# Building a Nanobody Interface on a Carrier Domain Protein

The target is the carrier domain-containing protein from *Nocardia arthritidis*, and the binder is a nanobody.

Target sequence: MVLMNTENVSAESIADNLEARVRRIGQIDANEIEFNRSVHLFEMGYLDSMGAVRLIEFIEGTYCLKLSEEQLNDSTFRSINGMARIVANILSQRNVA

Starting binder sequence: QVQLVESGGGLVQAGGSLRLSCAASRRLSRLDPLAWFRQAPGKEREFVAKILDVLGIITYGDSVKGRFTISRDKGKNTVYLQMDSLKPEDTAVYYCAAIRVTPVPGGWEEIYYWGQGTQVTVSS

Predicted structure:
């Protein structure tokens, strides 16, 4: 049996990856004090529609999954923490490497 | 290949309203934003409005914010632009566009698929 934590792709590790990518896509300064993992990325203007597409493609490629329209419509799929929780839930339900 | 067809243009007096439609000939990707652009005589094409339907993200150009509303019919390949409080400076050919974001080595490439355009003329 592989020694893997059943939470080896935790919501926190996913949030780490997403924050790094969001900061790159949105060119968010390290000194941006209003930015955190709970803010609404689109209403706050950190990502526009093109940035959102890039982020979704990053998520789907990195975790080998496809987000459903229901998941994309989920009101919590608008912040790093909300996205990380949705992705973690998908991964926990599908026994993937 | 997707084909985009705009309709609803015409002549209207200042202060009036028009509603433009853009129909796609086949289903677009859920991740393809849809947009309206316009081009007045002698000017470069100007961004008007953009929608990423699956996330409900809508963006407007500064010159139309508060007066124009982009929307989409659920379950249809049709996007609308409701134009209210029209001004003579809104006179232009209005173009619908679908935007495909494609990863390439070193970044991303944006590919625009344009409609033929519909004329809007606002008289003073």
């Amino acid at each position: 049996m592989v020694l893997m934590n059943t939470e080896n792709v935790s919501a926190e590790s996913i949030a780490d990856n997403l924050e790094a990518r969001v900061r790159r896509i949105g060119q968010i300064d390290a000194n941006e004090i209003e930015f955190n993992r709970s803010v609404h990325l689109f209403e706050m203007g950190y990502l526009d529609s093109m940035g959102a597409v890039r982020l979704i493609e990053f998520i789907e490629g990195t975790y080998c999954l496809k987000l459903s329209e229901e998941q994309l419509n989920d009101s919590t799929f608008r912040s790093i923490n909300g996205m990380a929780r949705i992705v973690a839930n998908i991964l926990s339900q599908r026994n993937v490497a | 290949q997707v084909q985009l067809v705009e309709s609803g243009g015409g002549l209207v007096q200042a202060g009036g309203s028009l509603r433009l439609s853009c129909a796609a000939s086949r289903r677009l990707s859920r991740l393809d934003p849809l947009a309206w652009f316009r081009q007045a005589p002698g000017k470069e094409r100007e961004f008007v409005a953009k929608i990423l339907d699956v996330l409900g993200i809508i963006t407007y150009g500064d010159s139309v914010k508060g007066r124009f509303t982009i929307s989409r019919d659920k379950g249809k390949n049709t996007v609308y632009l409701q134009m209210d409080s029209l001004k003579p400076e809104d006179t232009a050919v209005y173009y619908c566009a679908a935007i495909r974001v494609t990863p390439v080595p070193g970044g991303w490439e944006e590919i625009y698929y344009w409609g033929q355009g519909t004329q809007v003329t606002v008289s003073s």

The structures and the outcomes described here are all computed, read from predicted models of the binding interface and not measured in a laboratory. Residues are numbered sequentially along each chain.

## The third loop

The first variant carried W to F at position 108, in the binder's CDR3. In comparison to the starting design, it showed no predicted change in affinity for the target. W108 had packed against the target's R54, a helix residue, whereas F108 only grazed the target's M50. The smaller ring gave up a contact without a predicted cost, which suggests that the contact contributed little. The starting design remained the best so far.

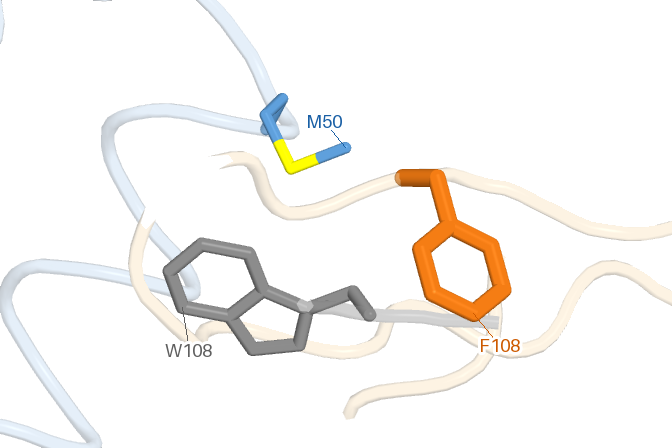
W to F at position 108, with the old side chain in gray, the new one in orange and the target's M50 in blue; the old binder is laid onto the new pose. Each close-up shows one of several predicted models, with close polar atoms joined by dashes; the discussion ignores those that don't recur across predictions.

The next variant carried E to D at position 110, also in CDR3. With this mutation, the interaction was predicted to be reinforced. E110 had packed on the target's M50 and formed a salt bridge with its R54, and D110 did both as well. Aspartate keeps the negative charge that suits the positive R54 on a side chain one carbon shorter. Since the listed contacts are identical, they do not explain the gain. D110 was carried forward in the best design so far.

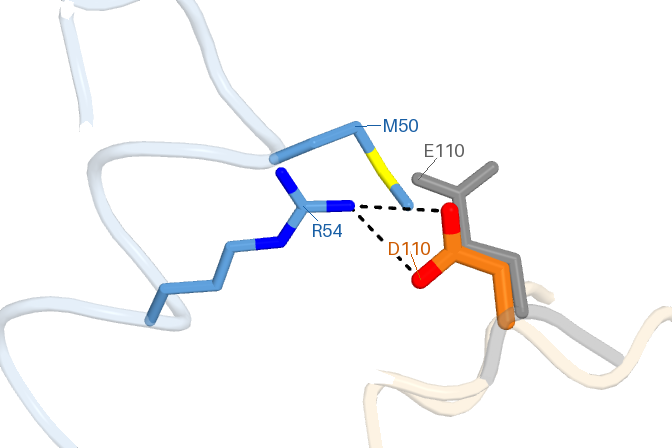
E to D at position 110, beside the target's M50 and R54.

## The second and first loops

L to F at position 52, in CDR2, came next. Following this mutation, the target was predicted to be bound worse than by the best design so far. L52 had packed on S49 and V53 of the target; F52 packed on A52, V53 and I56 instead. Elsewhere, the binder's K50 gained a hydrogen bond to S49, but its R30 lost a hydrogen bond to the backbone of L67 and its packing on L72. The bulkier ring may fit less well here, despite touching more greasy residues. L52 was kept.

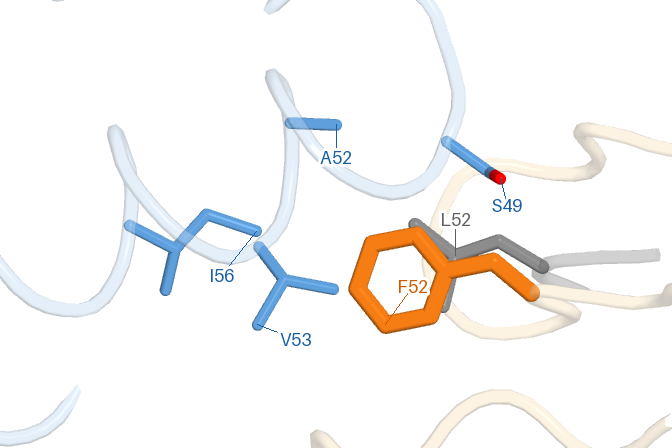
L to F at position 52, with the target's S49, A52, V53 and I56.

The following variant carried L to D at position 31, in CDR1. Introduced into this binder, the mutation was a predicted setback for binding. L31 had packed on the target's I56, a hydrophobic partner for a hydrophobic side chain. D31 lost that contact and sat near the target's E60, which is also negatively charged. The likely reason is the loss of greasy packing, together with repulsion between like charges. L31 stayed in the best design so far.

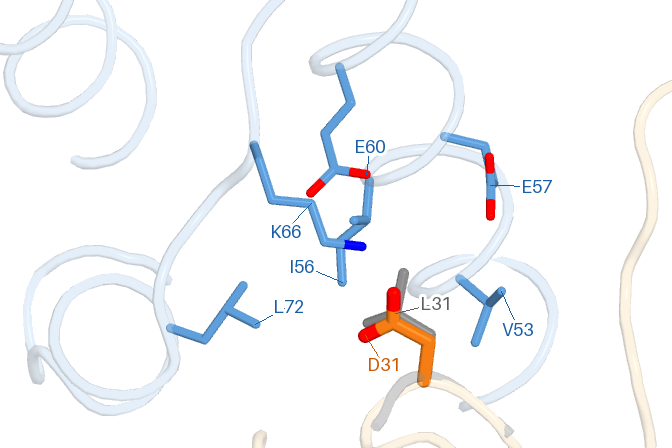
L to D at position 31, with the target's V53, I56, E57, E60, K66 and L72.

The next variant carried V to G at position 54, in CDR2. In comparison to the best design so far, it showed a predicted loss of affinity for the target. V54 had packed on the helix residue L72 of the target, while G54 made only faint contact with L72 and N73. The binder's K50 gained a salt bridge with D48, but R30 lost its salt bridge with E60, its packing on K66 and its hydrogen bond to the backbone of L67. Glycine has no side chain to fill the space beside L72, which probably contributed to the loss. V54 was retained.

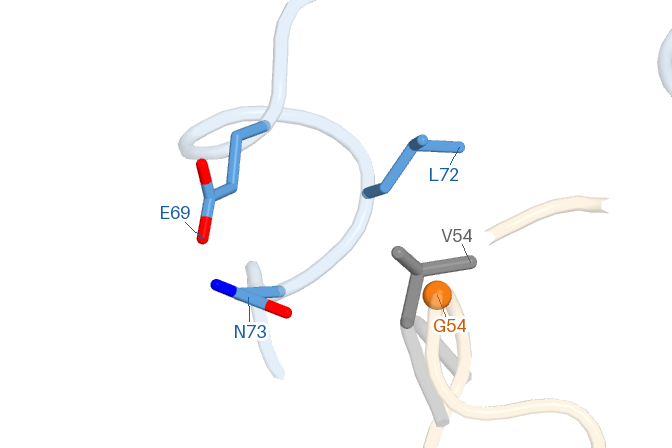
V to G at position 54, near the target's E69, L72 and N73.

## The third loop, around M50

I to F at position 99, in CDR3, was then tried. With this mutation, the interaction was predicted to be severely undermined. Both I99 and F99 packed on the target's M50, and the only listed loss lay elsewhere, where the binder's R30 no longer packed on K66. These contacts do not account for so large a drop. The greater size of phenylalanine may be poorly accommodated, but that is only an inference. I99 was kept.

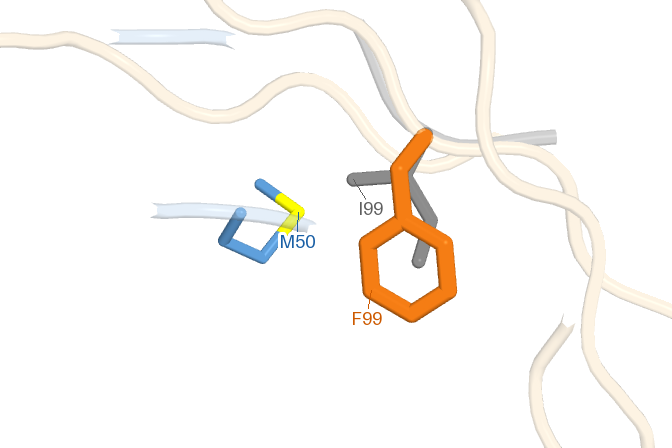
I to F at position 99, facing the target's M50.

Another variant carried W to D at position 108, a more drastic change than the earlier phenylalanine. Following this mutation, the target was predicted to be bound about as well as by the best design so far. W108 had packed on the target's R54 and E57, and D108 held no steady contact with the target at all. As with phenylalanine, losing the tryptophan's contacts carried no clear predicted cost, so this position seems to contribute little. W108 stayed in place.

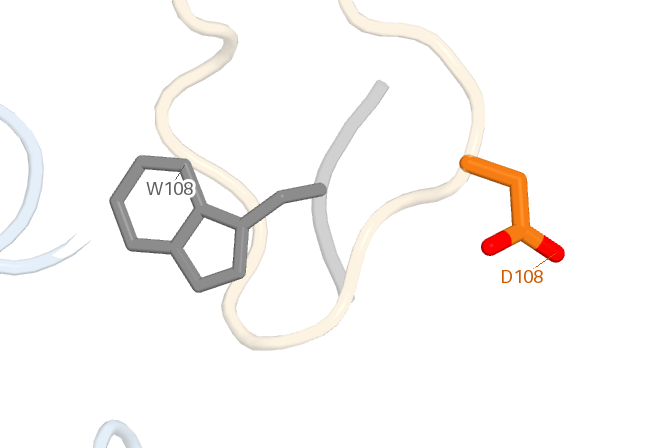
W to D at position 108, with the old binder laid onto the new pose and no target residue close enough to be drawn.

## The second loop

The next variant carried K to I at position 50, at the start of the binder's CDR2 contacts. Introduced into this binder, the mutation was a roughly neutral change for predicted binding. K50 had been only loosely placed near the target's D48, S49 and M50, whereas I50 packed on S49. The lysine's charge had no firm partner in this model, so replacing it with a hydrophobic side chain may have sacrificed little. K50 was kept.

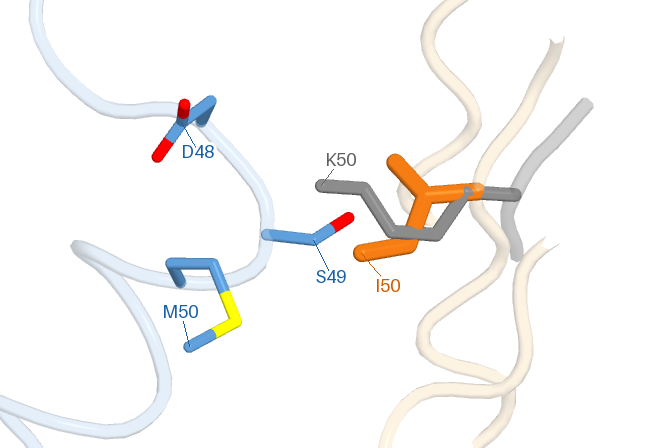
K to I at position 50, with the target's D48, S49 and M50.

L to T at position 55, also in CDR2, followed. In comparison to the best design so far, this variant showed a predicted loss of affinity for the target. L55 had packed on F42, I56, L72, F77 and R78 of the target, and its backbone formed a hydrogen bond to R78. T55 kept the backbone bond but packed only on L72. The binder's K50 gained packing and a salt bridge with D48, and W108 gained packing on I25; R30 lost its packing on L72, and L52 its packing on S49. Threonine is smaller and more polar than leucine, which fits the lost hydrophobic packing. L55 remained.

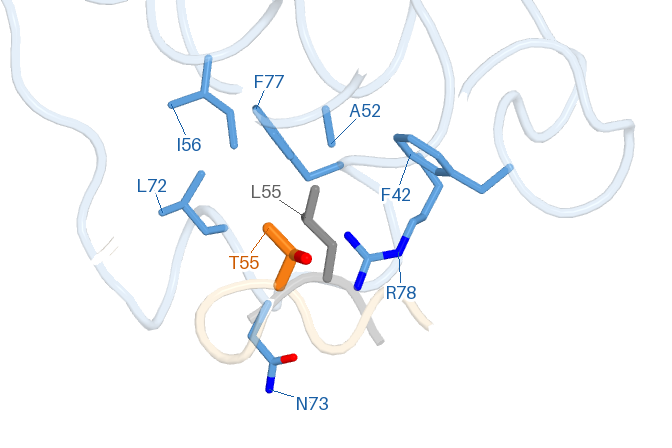
L to T at position 55, with the target's F42, A52, I56, L72, N73, F77 and R78.

Next came I to S at position 57, near the end of the same loop's contacts. With this mutation, the interaction was predicted to be severely undermined. I57 had packed on the target's F42 and S49. With S57, the model did not settle on a reliable arrangement, so no new contacts can be read from it. Serine is small and polar, and probably a poor substitute for isoleucine beside the aromatic F42. I57 was retained.

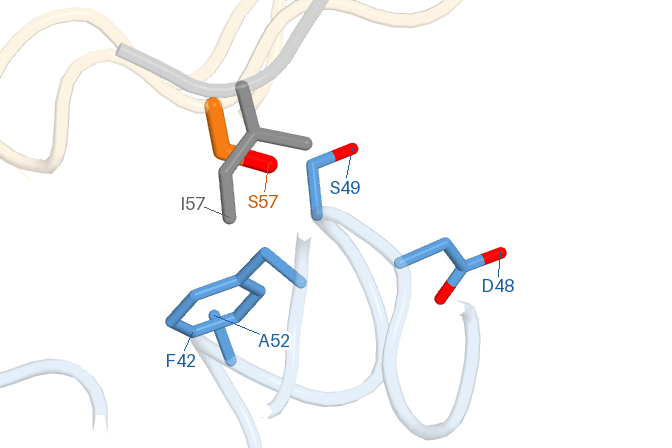
I to S at position 57, with the target's F42, D48, S49 and A52.

The next variant returned to position 55, this time with L to Q. Following this mutation, the target was predicted to be bound far worse than by the best design so far. The leucine's broad packing on F42, I56, L72, F77 and R78 was the same starting point as before, but the glutamine variant gave no trustworthy pose to compare with it. Glutamine is longer than threonine but also polar, so a mismatch with these largely hydrophobic surroundings is a reasonable inference for both. L55 was kept.

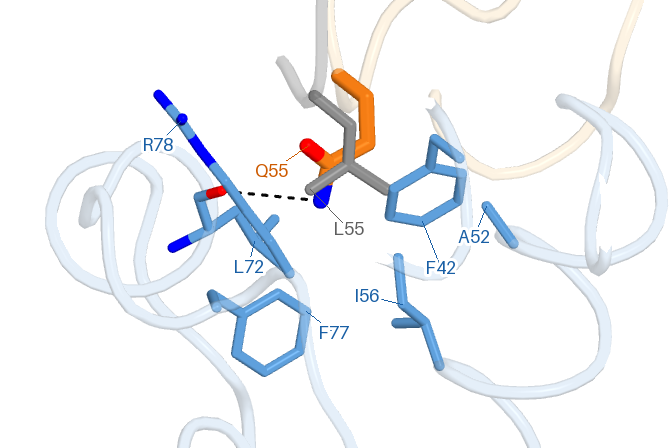
L to Q at position 55, with the target's F42, A52, I56, L72, F77 and R78.

## The first loop and its neighbors

R to Y at position 30, in CDR1, was tried next. Introduced into this binder, the mutation was a predicted improvement for binding. R30 had formed a salt bridge with the target's E60, packed on K66 and L72, and hydrogen-bonded to the backbone of L67. Y30 gave up E60 and K66, kept L67 and L72, and added packing on E69. The binder's V54 also gained packing on E69, while L55 lost I56. The aromatic ring's packing may be worth more here than the arginine's charge. Y30 joined D110 in the best design so far.

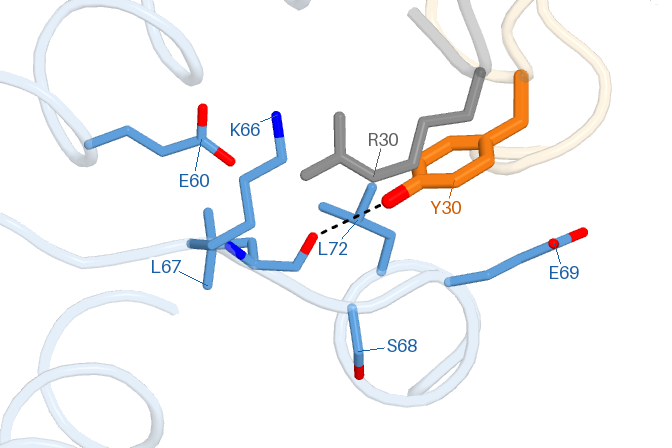
R to Y at position 30, with the target's E60, K66, L67, S68, E69 and L72.

W to F at position 108 was then repeated in this new background. In comparison to the best design so far, the variant showed no clear predicted change in affinity for the target. W108 had packed on the target's R54; F108 packed on R54 and E57. Here the smaller ring kept its contact, yet the result matched the earlier one, again suggesting a tolerant position. W108 was left as it was.

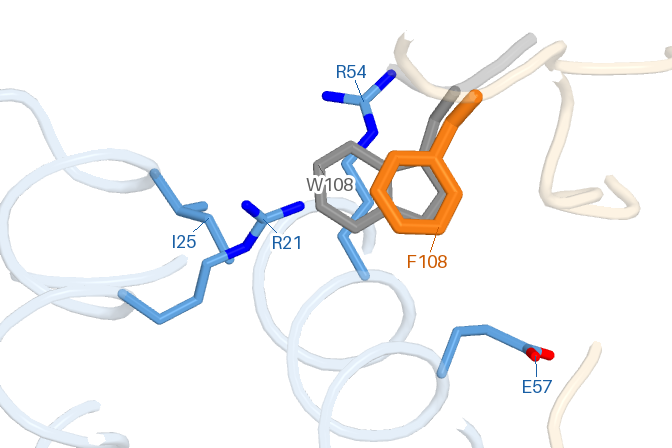
W to F at position 108 in the updated binder, with the target's R21, I25, R54 and E57.

The next variant carried P to I at position 33, in CDR1. With this mutation, the interaction was predicted to be reinforced. P33 had packed on V53 of the target, and I33 packed on S49, M50 and V53. Elsewhere, the binder's K50 gained a salt bridge with D48, and I57 lost its packing on D48. Isoleucine's larger hydrophobic side chain plausibly suits M50 and V53. I33 was carried forward with Y30 and D110.

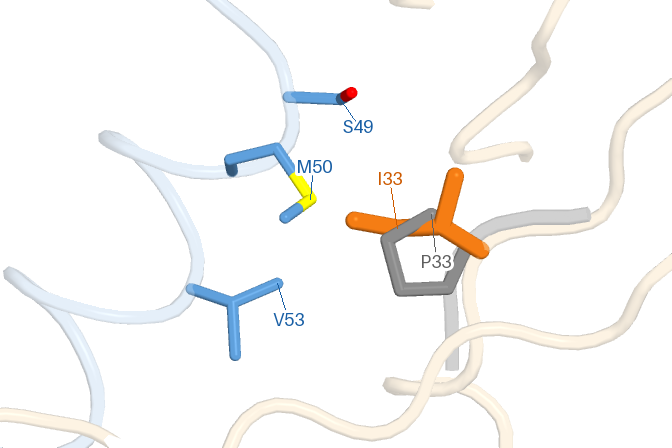
P to I at position 33, with the target's S49, M50 and V53.

Position 30 was then revisited with Y to F. Following this mutation, the target was predicted to be bound about as well as by the best design so far. Y30 had hydrogen-bonded to the backbone of L67 and packed on E69 and L72. F30 lost the hydrogen bond, kept both packing contacts and added S68. The binder's I57 gained packing on D48, while L55 lost F77. The ring, common to both residues, probably matters more than the hydroxyl group. Y30 was retained.

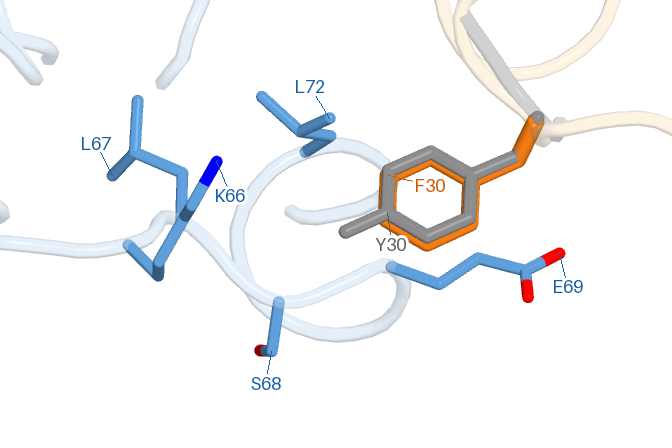
Y to F at position 30, with the target's K66, L67, S68, E69 and L72.

## The third loop, facing M50 again

Position 99 was tested again, with I to Y. Introduced into this binder, the mutation was a predicted setback for binding. I99 and Y99 both packed on the target's M50. The binder's V101 gained packing on R54, but K50 lost its salt bridge with D48 and W108 its packing on I25. As with phenylalanine, a larger aromatic side chain may be hard to accommodate. I99 was kept.

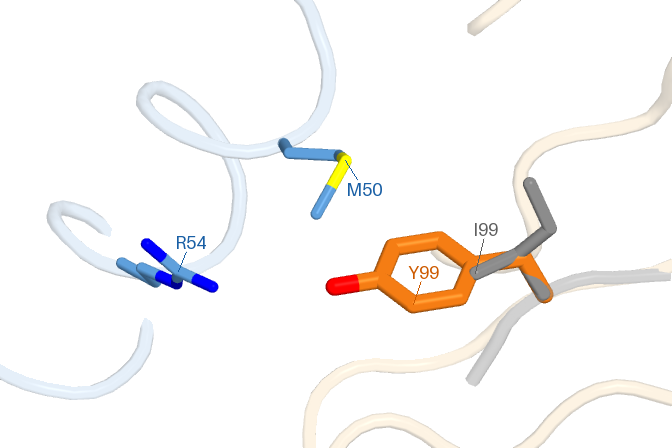
I to Y at position 99, with the target's M50 and R54.

## The complete interface

The best design overall carries three mutations relative to the start: E to D at position 110, R to Y at position 30 and P to I at position 33.

Final binder sequence: QVQLVESGGGLVQAGGSLRLSCAASRRLSYLDILAWFRQAPGKEREFVAKILDVLGIITYGDSVKGRFTISRDKGKNTVYLQMDSLKPEDTAVYYCAAIRVTPVPGGWEDIYYWGQGTQVTVSS

It is predicted to bind far better than the starting design, and its modelled interface is confident. Y30 and V54 meet the target's E69 and L72, while L55 reaches F42, L72, F77 and R78. I33, L52, I99 and V101 line the stretch from S49 to V53, and D110 pairs with R54.

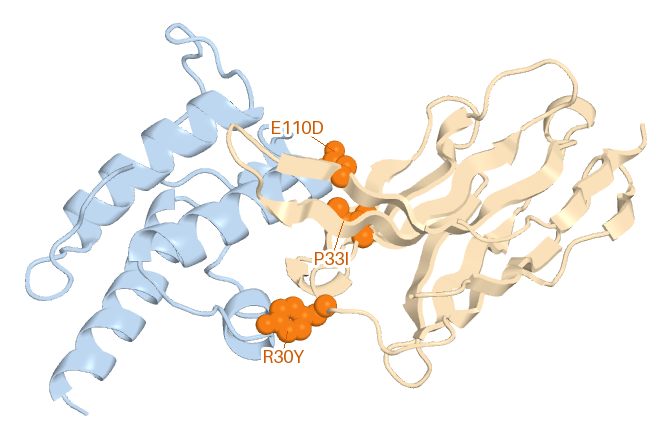
The whole final complex, with the target in pale blue, the binder in pale orange and the side chains that differ from the start as orange spheres.

## What this target wants from a binder

The predictions favor a hydrophobic core in CDR2. Position 55 wants leucine among F42, L72 and F77, since both polar replacements were predicted to do worse. Position 57 likewise favors isoleucine over serine, and position 54 favors valine over glycine. At position 52, leucine was preferred to the bulkier phenylalanine.

In CDR1, position 30 favors an aromatic side chain beside E69 and L72, with or without the hydroxyl group. Position 33 favors isoleucine over proline near M50 and V53, and position 31 favors leucine over a negative charge close to E60.

In CDR3, position 99 favors isoleucine against M50, and both larger aromatics were predicted to weaken binding. Position 110 favors aspartate over glutamate, although the contacts do not show why; either can pair with R54. Position 108 tolerated every change tried, and position 50 tolerated isoleucine, though that was tested only before positions 30 and 33 changed.

The things to avoid, on these predictions, are polar side chains in the CDR2 core, lost bulk beside L72, oversized rings at positions 52 and 99, and negative charge near E60. Several variants also shifted contacts elsewhere in the interface, so the single-residue explanations remain inferences.